# Nanobody substitutions against a Mameliella sulfotransferase

The target is a sulfotransferase family protein from Mameliella.

Target sequence: MKPRFFQVGFNRCGTTSIADMLERQGLTAVHHSYLRDGEKRNIALTIADNLEQGRPPLDGMDDIDAFTDVEYTSEERIVEGYKHFREIAAAYPEMKFILNIRKRDDWIKSRLGFANYPERYAACYGLTREQVIEKWERDWDTHLAAVRAEIPAERLLIMDIDAPDPEAVNAFFDFDAGSAFRRRNKSINGPLAKWAQKALPKGLVKAVPNRWKNYLKDF

Starting nanobody, numbered sequentially along the chain: ELQLVESGGGLVQAGGSLTVSCAASGDTSRIYSMGWSRQAPGKERELVAEIDGYGNTLYADTVKGRFTISRDNAKNTLYLQMNSLKPEDTAMYYCAAATKPGSLEYDHWGQGTQVTVSG

Backbone model:
């Protein structure tokens, strides 16, 4: 039986690259959303609904081997599915976990430039943009500490996308994946960066300033 | 206003290939993702492929490995390259765009282009 994987790290930390790597090894990996019965569904919302109904968190997704970018973010509702790692760990003893990290400030910059992600958090929680950044900094520290403390080391791979360790990756996944790993969403020379600048509202794609204040003032 | 216009549909033999296109015009800066849905006679419309603003793609299992979605940023044009076509792929193909952040629903649709696979 192929092992199953659940990413417990935040979005904007190389989640597409993890999904791509696992797909190349023959696993069914999903990133953020999946198709079922001709409709797009969100992984995090599916987990939340399952938990509300007293079902196993991944019920209805038994055909999926790996779950990445497990979140849903709108102005009305935010579900940070990666924070349900305790329920996942309890329900699925075979599940292995991936904590993808990067430099915290780079992660915040990535979220600030990602669509209108700050505005969605601000609207959903009734916060100022500065308070959203403070929330993200606190969430980063708190969540990473909880994952490290509560998931057994033999079930957890920590992947620093700014300092790759191919040997650790290969040992955890039991295949040669180290050289193929890359951060899809951080590719500076990829077509994605060009498309995003043309496809997104101008106010949502900002040059990254030296300070958070300067970045926030552009909104 | 954002407008989506499909083209490139037609009749093709089983095993053949076809590319359909969707030209986006108007307020294209609001688009967060685009997709192709199809509807065969007597069936419900189904999402076949999606691409978001960062190049992440999503495919229905029935077309995975045969269909490729892509976008040309310079032309604001969405493509669906369809290879190894089967009679079951016969449908009206609709281009769609999502303009509400975080929404799972498309809020702009084209008129559709017919793809018919014979043999």
């Amino acid at each position: 039986m192929k092992p199953r994987f659940f990413q417990v790290g935040f979005n904007r930390c190389g989640t597409t690259s993890i999904a791509d790597m696992l797909e190349r090894q023959g696993l069914t990996a999903v990133h953020h959303s999946y198709l079922r019965d001709g409709e797009k569904r969100n992984i995090a919302l599916t987990i939340a609904d399952n938990l509300e109904q007293g079902r196993p968190p991944l019920d209805g997704m038994d055909d999926i081997d790996a779950f990445t970018d497990v979140e849903y973010t709108s102005e009305e509702r935010i579900v940070e599915g990666y924070k349900h790692f305790r329920e996942i760990a309890a329900a699925y003893p075979e599940m292995k976990f991936i904590l993808n990290i990067r430099k915290r400030d780079d992660w915040i910059k990535s979220r600030l430039g990602f669509a209108n992600y700050p505005e969605r958090y601000a609207a959903c929680y009734g916060l100022t943009r500065e308070q959203v950044i403070e929330k993200w900094e606190r969430d980063w520290d708190t969540h990473l500490a909880a994952v490290r403390a509560e998931i057994p080391a033999e079930r957890l791979l920590i992947m620093d996308i700014d300092a790759p360790d191919p040997e650790a990756v290969n040992a955890f996944f039991d295949f040669d994946a180290g050289s193929a790993f890359r951060r899809r969403n951080k590719s500076i020379n990829g077509p994605l960066a060009k498309w995003a600048q043309k496809a997104l509202p101008k106010g949502l794609v900002k040059a990254v300033p030296n300070r958070w204040k300067n970045y926030l003032k552009d909104f | 206003e954002l407008q989506l216009v499909e083209s490139g549909g037609g009749l093709v033999q089983a095993g053949g290939s076809l590319t359909v296109s969707c030209a986006a015009s108007g307020d294209t800066s609001r688009i967060y993702s685009m997709g192709w849905s199809r509807q065969a006679p007597g069936k419900e419309r189904e999402l076949v492929a999606e691409i978001d603003g960062y190049g992440n793609t999503l495919y229905a299992d029935t077309v995975k490995g045969r269909f490729t979605i892509s976008r040309d940023n310079a032309k604001n044009t969405l493509y669906l390259q369809m290879n190894s076509l089967k009679p079951e792929d016969t449908a009206m193909y609709y281009c769609a765009a999502a303009t509400k952040p975080g929404s799972l629903e498309y809020d702009h649709w084209g008129q559709g282009t017919q793809v018919t696979v014979s043999g």

All structures and binding outcomes here are computed predictions, not measurements.

1. Does D52Y+Y54V+G102W damage the interface? Yes, binding is predicted to suffer. In the starting binder, Tyr54 of CDR2 rests on target Phe114 and hydrogen-bonds to the Ala115 backbone, while the backbone of Gly102 in CDR3 bonds to target Tyr72. Binder Asp52 has no steady partner. The candidate cannot be placed reliably, so no single substitution can be blamed. The starting design remains the incumbent, the best so far.

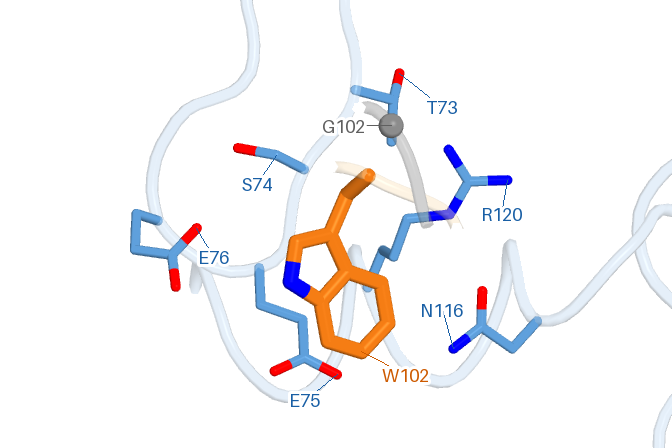
G102W, overlaid on the earlier pose near target Thr73, Ser74 and Arg120, with the old side chain gray, the new one orange and target residues blue. Here and below, any dashes link polar atoms that lie close in one sampled model; a bond that most other predictions lack is treated as absent in the text.

2. Does the nanobody bind better with S29V+D52W+Y54V? No, it is predicted to bind far worse. Of the replaced binder residues, only Tyr54 engages the target steadily. Losing its ring or accommodating tryptophan may be costly, but without a dependable pose the cause stays open.

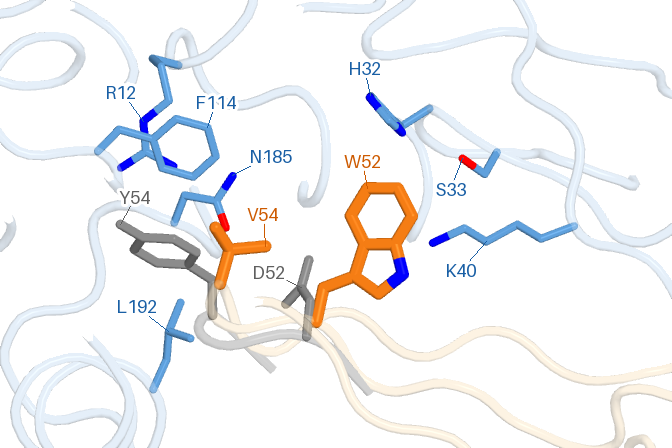
Y54V and D52W, overlaid on the earlier pose near target His32, Lys40 and Phe114.

3. Does Y32T+G53I+L58I strengthen, weaken or preserve binding? It roughly preserves it, by this prediction. Binder Leu58 in CDR2 lies against target Ser33, Tyr34, Leu35 and Lys40, whereas isoleucine, in a shifted pose, keeps only Leu35. Binder positions 32 and 53 offer little contact before or after. The incumbent stays.

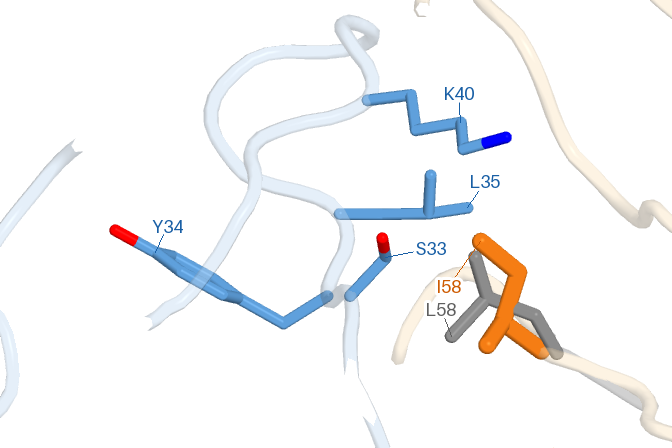
L58I beside target Ser33, Tyr34, Leu35 and Lys40.

4. Would Y54F+G102F+L104N harm the interface? Yes, predicted binding suffers greatly. Binder Leu104 in CDR3 sits against target Lys40, Asn42 and Tyr72, packing that polar asparagine may not reproduce. The binder also loses a hydroxyl at 54 and gains a ring at 102, and no trustworthy pose emerges to help separate these effects.

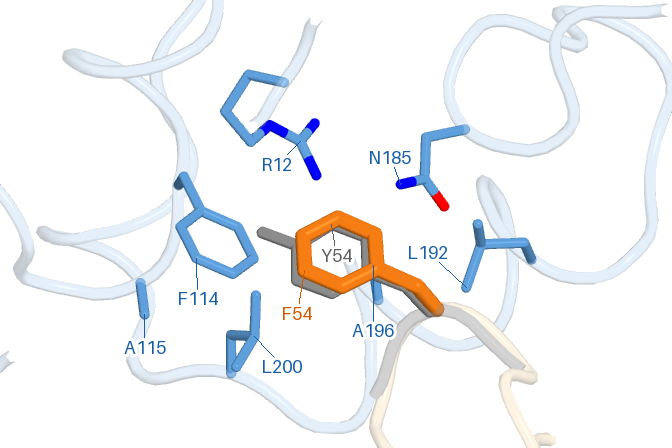
Y54F, overlaid on the earlier pose near target Arg12, Phe114 and Ala115.

5. Is binding better with G102D alone? No, it is predicted to be worse. Binder Gly102 reaches target Tyr72 through its backbone, and aspartate adds charge while restricting that backbone. This may unsettle CDR3 in the present sequence, though the candidate's placement is too uncertain to tell.

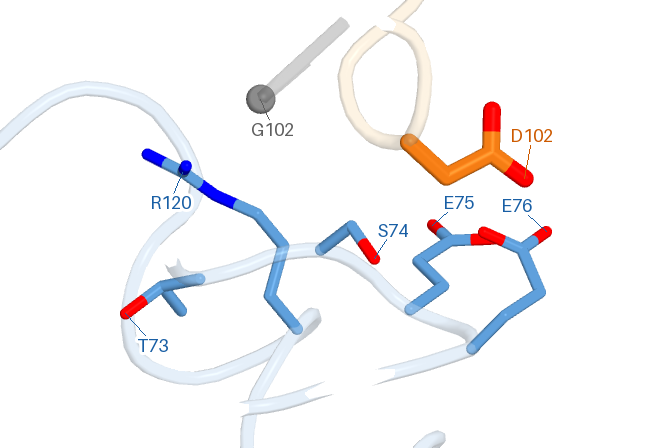
G102D, overlaid on the earlier pose near target Thr73, Glu75 and Arg120.

6. What is the best estimate for N56R: stronger, weaker or unchanged binding? Stronger, as modelled. Binder Asn56 in CDR2 hydrogen-bonds to target Thr16. With a shift in pose, arginine instead lies against target His31, hydrogen-bonds to it and forms a salt bridge with Asp69. Its reach and charge plausibly explain the gain, and this candidate becomes the incumbent.

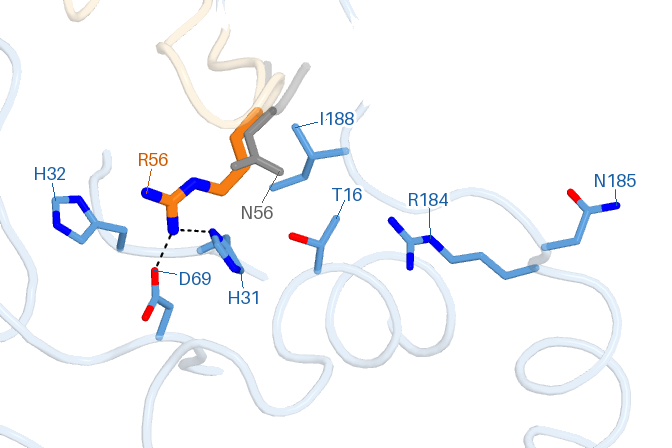
N56R beside target Thr16, His31 and Asp69.

7. Does L58I on its own damage the new incumbent's interface? Yes, binding is expected to suffer. The pose shifts, and binder residue 58 keeps target Ser33 and Leu35 but trades Lys40 for Tyr34. Isoleucine branches closer to the backbone than leucine, a shape that may fit less well among these particular neighbours.

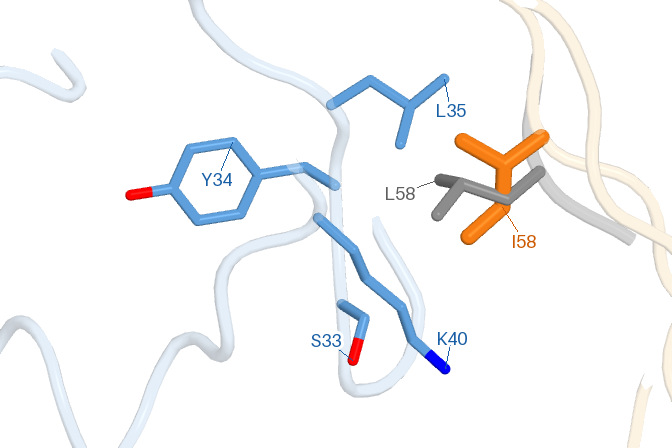
L58I among target Ser33, Tyr34, Leu35 and Lys40.

8. Does the nanobody bind better with I31P+Y54D+L104Y? No, worse, according to the prediction. In a different pose, Pro31 of CDR1 gains contact with target Asn116. Binder Asp54 keeps target Phe114 and adds a salt bridge to Arg120, while binder Tyr104 adds target Arg41 to leucine's former partners. These added contacts do not explain the decline.

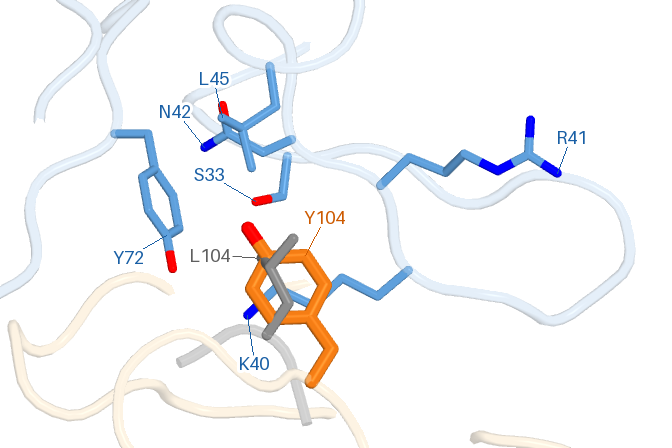
L104Y beside target Lys40, Arg41, Asn42 and Tyr72.

9. Will G53K+Y54E+G102D strengthen, weaken or preserve binding? Strengthen it, by this computed estimate. Binder Asp102 keeps the backbone bond to target Tyr72, settles against Tyr72 and Thr73, and hydrogen-bonds to His32 and the Thr73 backbone, despite the like charge of nearby Glu71. Binder Glu54 stays on target Phe114, and binder Lys53 has no steady partner. As the pose shifts, binder Ser103 gains a backbone bond to target Lys40, while its neighbours Pro101 and Leu104 lose some packing. G102D alone hurt the starting design, so its value seems to depend on context. All three substitutions join N56R in the incumbent.

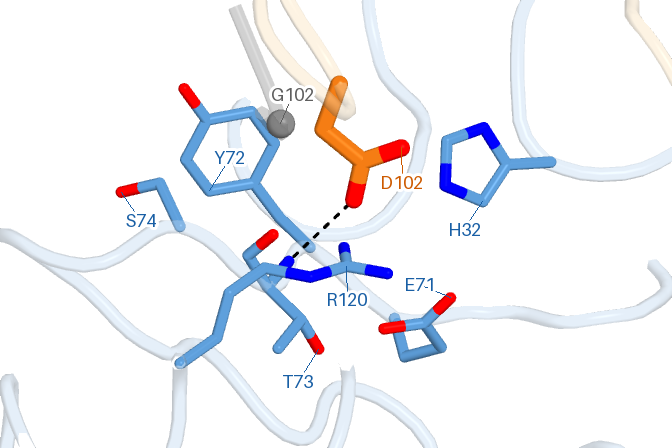
G102D beside target His32, Glu71, Tyr72 and Thr73.

10. Would E50Q damage the interface? Yes, modelled binding suffers. Binder Glu50 in CDR2 forms a salt bridge with target Lys40. Glutamine is similar in size and still touches and hydrogen-bonds to the lysine, so the missing negative charge is the likely cause.

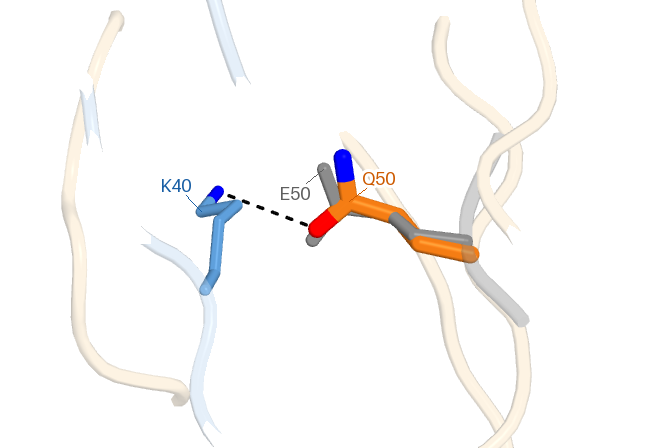
E50Q beside target Lys40.

11. Is binding better with L58R+Y59H+D102S? No, the prediction is far worse, and no reliable pose is found. The binder puts a charge where Leu58 meets target Leu35 and Lys40, and gives up the aspartate that bonds to target His32. Binder Tyr59 only grazes target Leu35. Any of the three could contribute.

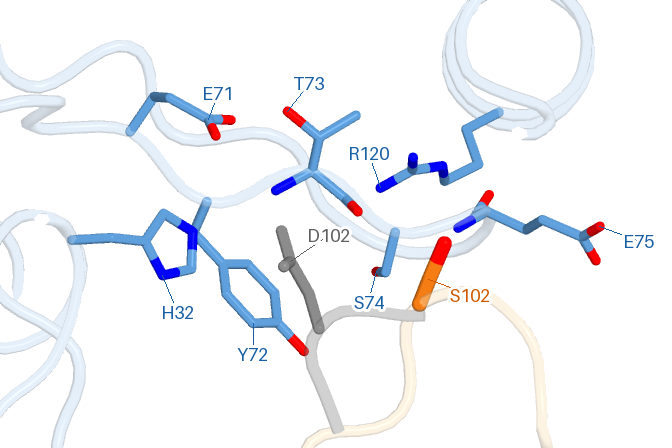
D102S, overlaid on the earlier pose near target His32, Tyr72 and Thr73.

12. Does L58K strengthen, weaken or preserve binding? It weakens it greatly, by this prediction. Binder Leu58 nestles against target Ser33, Leu35 and Lys40. Lysine would probably bury a positive charge beside another, although the candidate cannot be positioned well enough to confirm this.

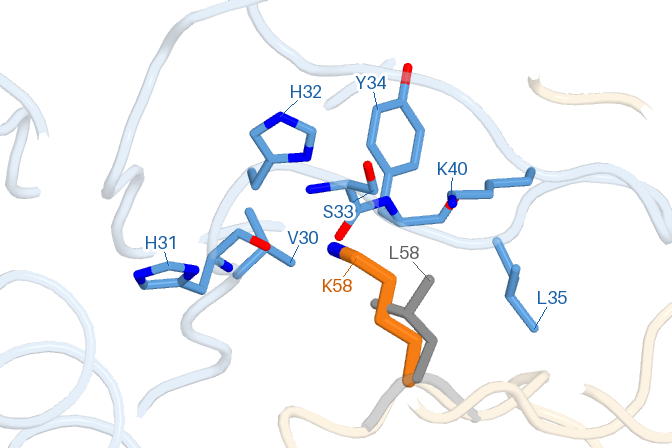
L58K, overlaid on the earlier pose near target Ser33, Leu35 and Lys40.

13. Does E50R harm the interface? Yes, binding is expected to suffer severely, and the pose becomes uncertain. Reversing the charge at binder position 50 presumably turns attraction to target Lys40 into repulsion. That fits the smaller loss with neutral glutamine.

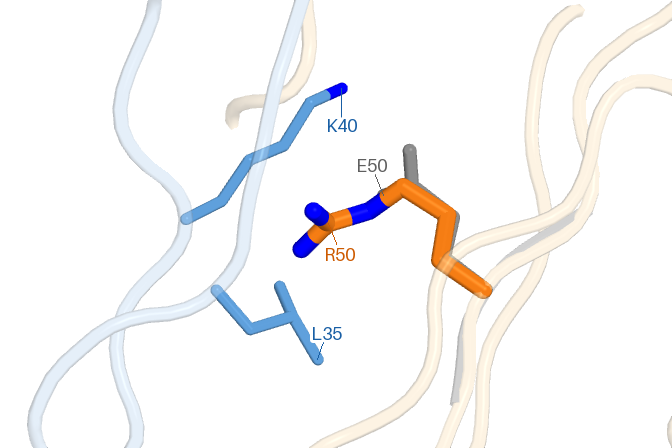
E50R, overlaid on the earlier pose near target Leu35 and Lys40.

14. Does the nanobody bind better with S103Y? No, far worse, as modelled. Tyr103 in CDR3 keeps serine's backbone bond to target Lys40 and adds packing and a hydrogen bond with target His32. However, the pose shifts, and binder Asp102 loses its bonds to target His32 and the Thr73 backbone. The ring seems to displace its neighbour, at a cost that new CDR3 contacts with target Arg120, Tyr72 and Asn42 do not repay.

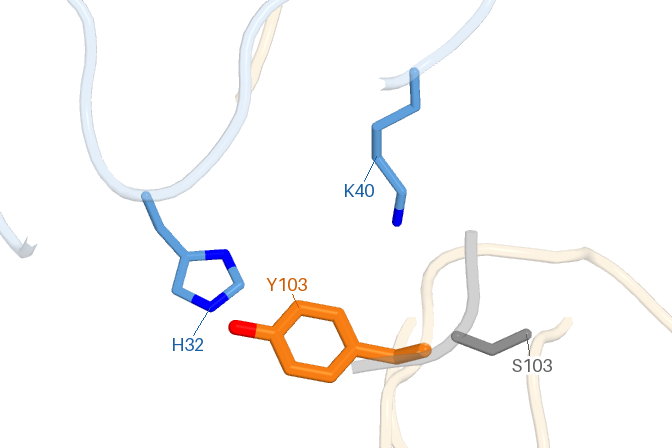
S103Y beside target His32 and Lys40.

15. What is the best estimate for S33D+R56Y+L58I: stronger, weaker or unchanged binding? Stronger, by this prediction. Binder Ser33 in CDR1 hardly reaches target Lys40, but aspartate forms a salt bridge with it. Binder Tyr56 gives up arginine's bridge to target Asp69 and lies against Thr16 and His31. Binder Ile58 again trades target Lys40 for Tyr34, and binder Asp102 gains packing against target His32. The new salt bridge may offset these losses, but the substitutions share the credit. This candidate becomes the incumbent.

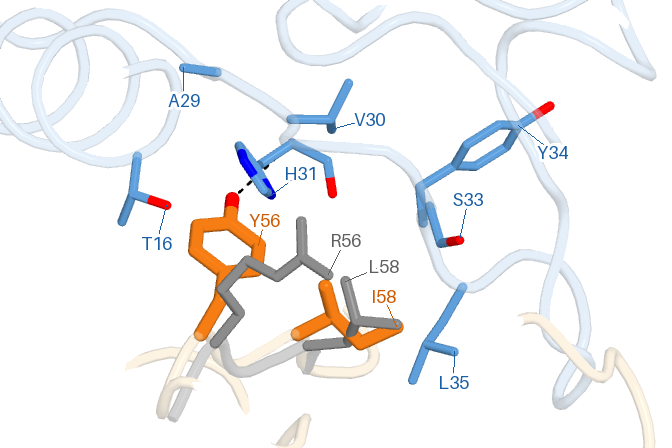
R56Y and L58I beside target Thr16, His31, Tyr34 and Leu35.

That incumbent is the best design overall. It carries S33D+G53K+Y54E+N56Y+L58I+G102D, has a confidently modelled interface and is predicted to bind far better than the start.

Final sequence: ELQLVESGGGLVQAGGSLTVSCAASGDTSRIYDMGWSRQAPGKERELVAEIDKEGYTIYADTVKGRFTISRDNAKNTLYLQMNSLKPEDTAMYYCAAATKPDSLEYDHWGQGTQVTVSG

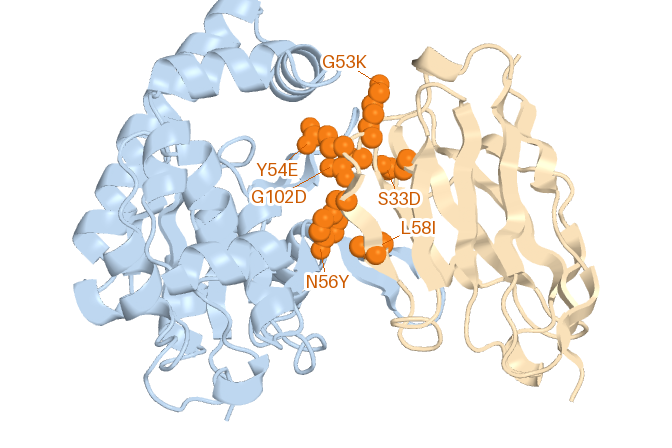
The whole final complex, with the target pale blue, the binder pale orange and side chains that differ from the start as orange spheres.

The predictions favor a binder that meets target Lys40 with acidic side chains. The case is clearest for binder Glu50, with Asp33 joining it in the best design. Around that lysine and target Leu35, they favor nonpolar packing, supplied by binder Leu47 in the framework, Leu104 and position 58. Leucine beats isoleucine at 58 in a direct comparison, though isoleucine works in combination.

At binder position 56, they favor a large side chain that reaches target His31, such as arginine or, in combination, tyrosine. In CDR3, they favor Asp102 bonded to target His32 and Thr73, given a supportive surrounding sequence, with a small serine next door at 103. Binder Glu54 ends up against target Phe114 and paired with Arg12, though its own contribution is untested. The changes to avoid are removing the negative charge at binder position 50, adding positive charge at 50 or 58, and placing a bulky ring at 103, even one that makes new contacts.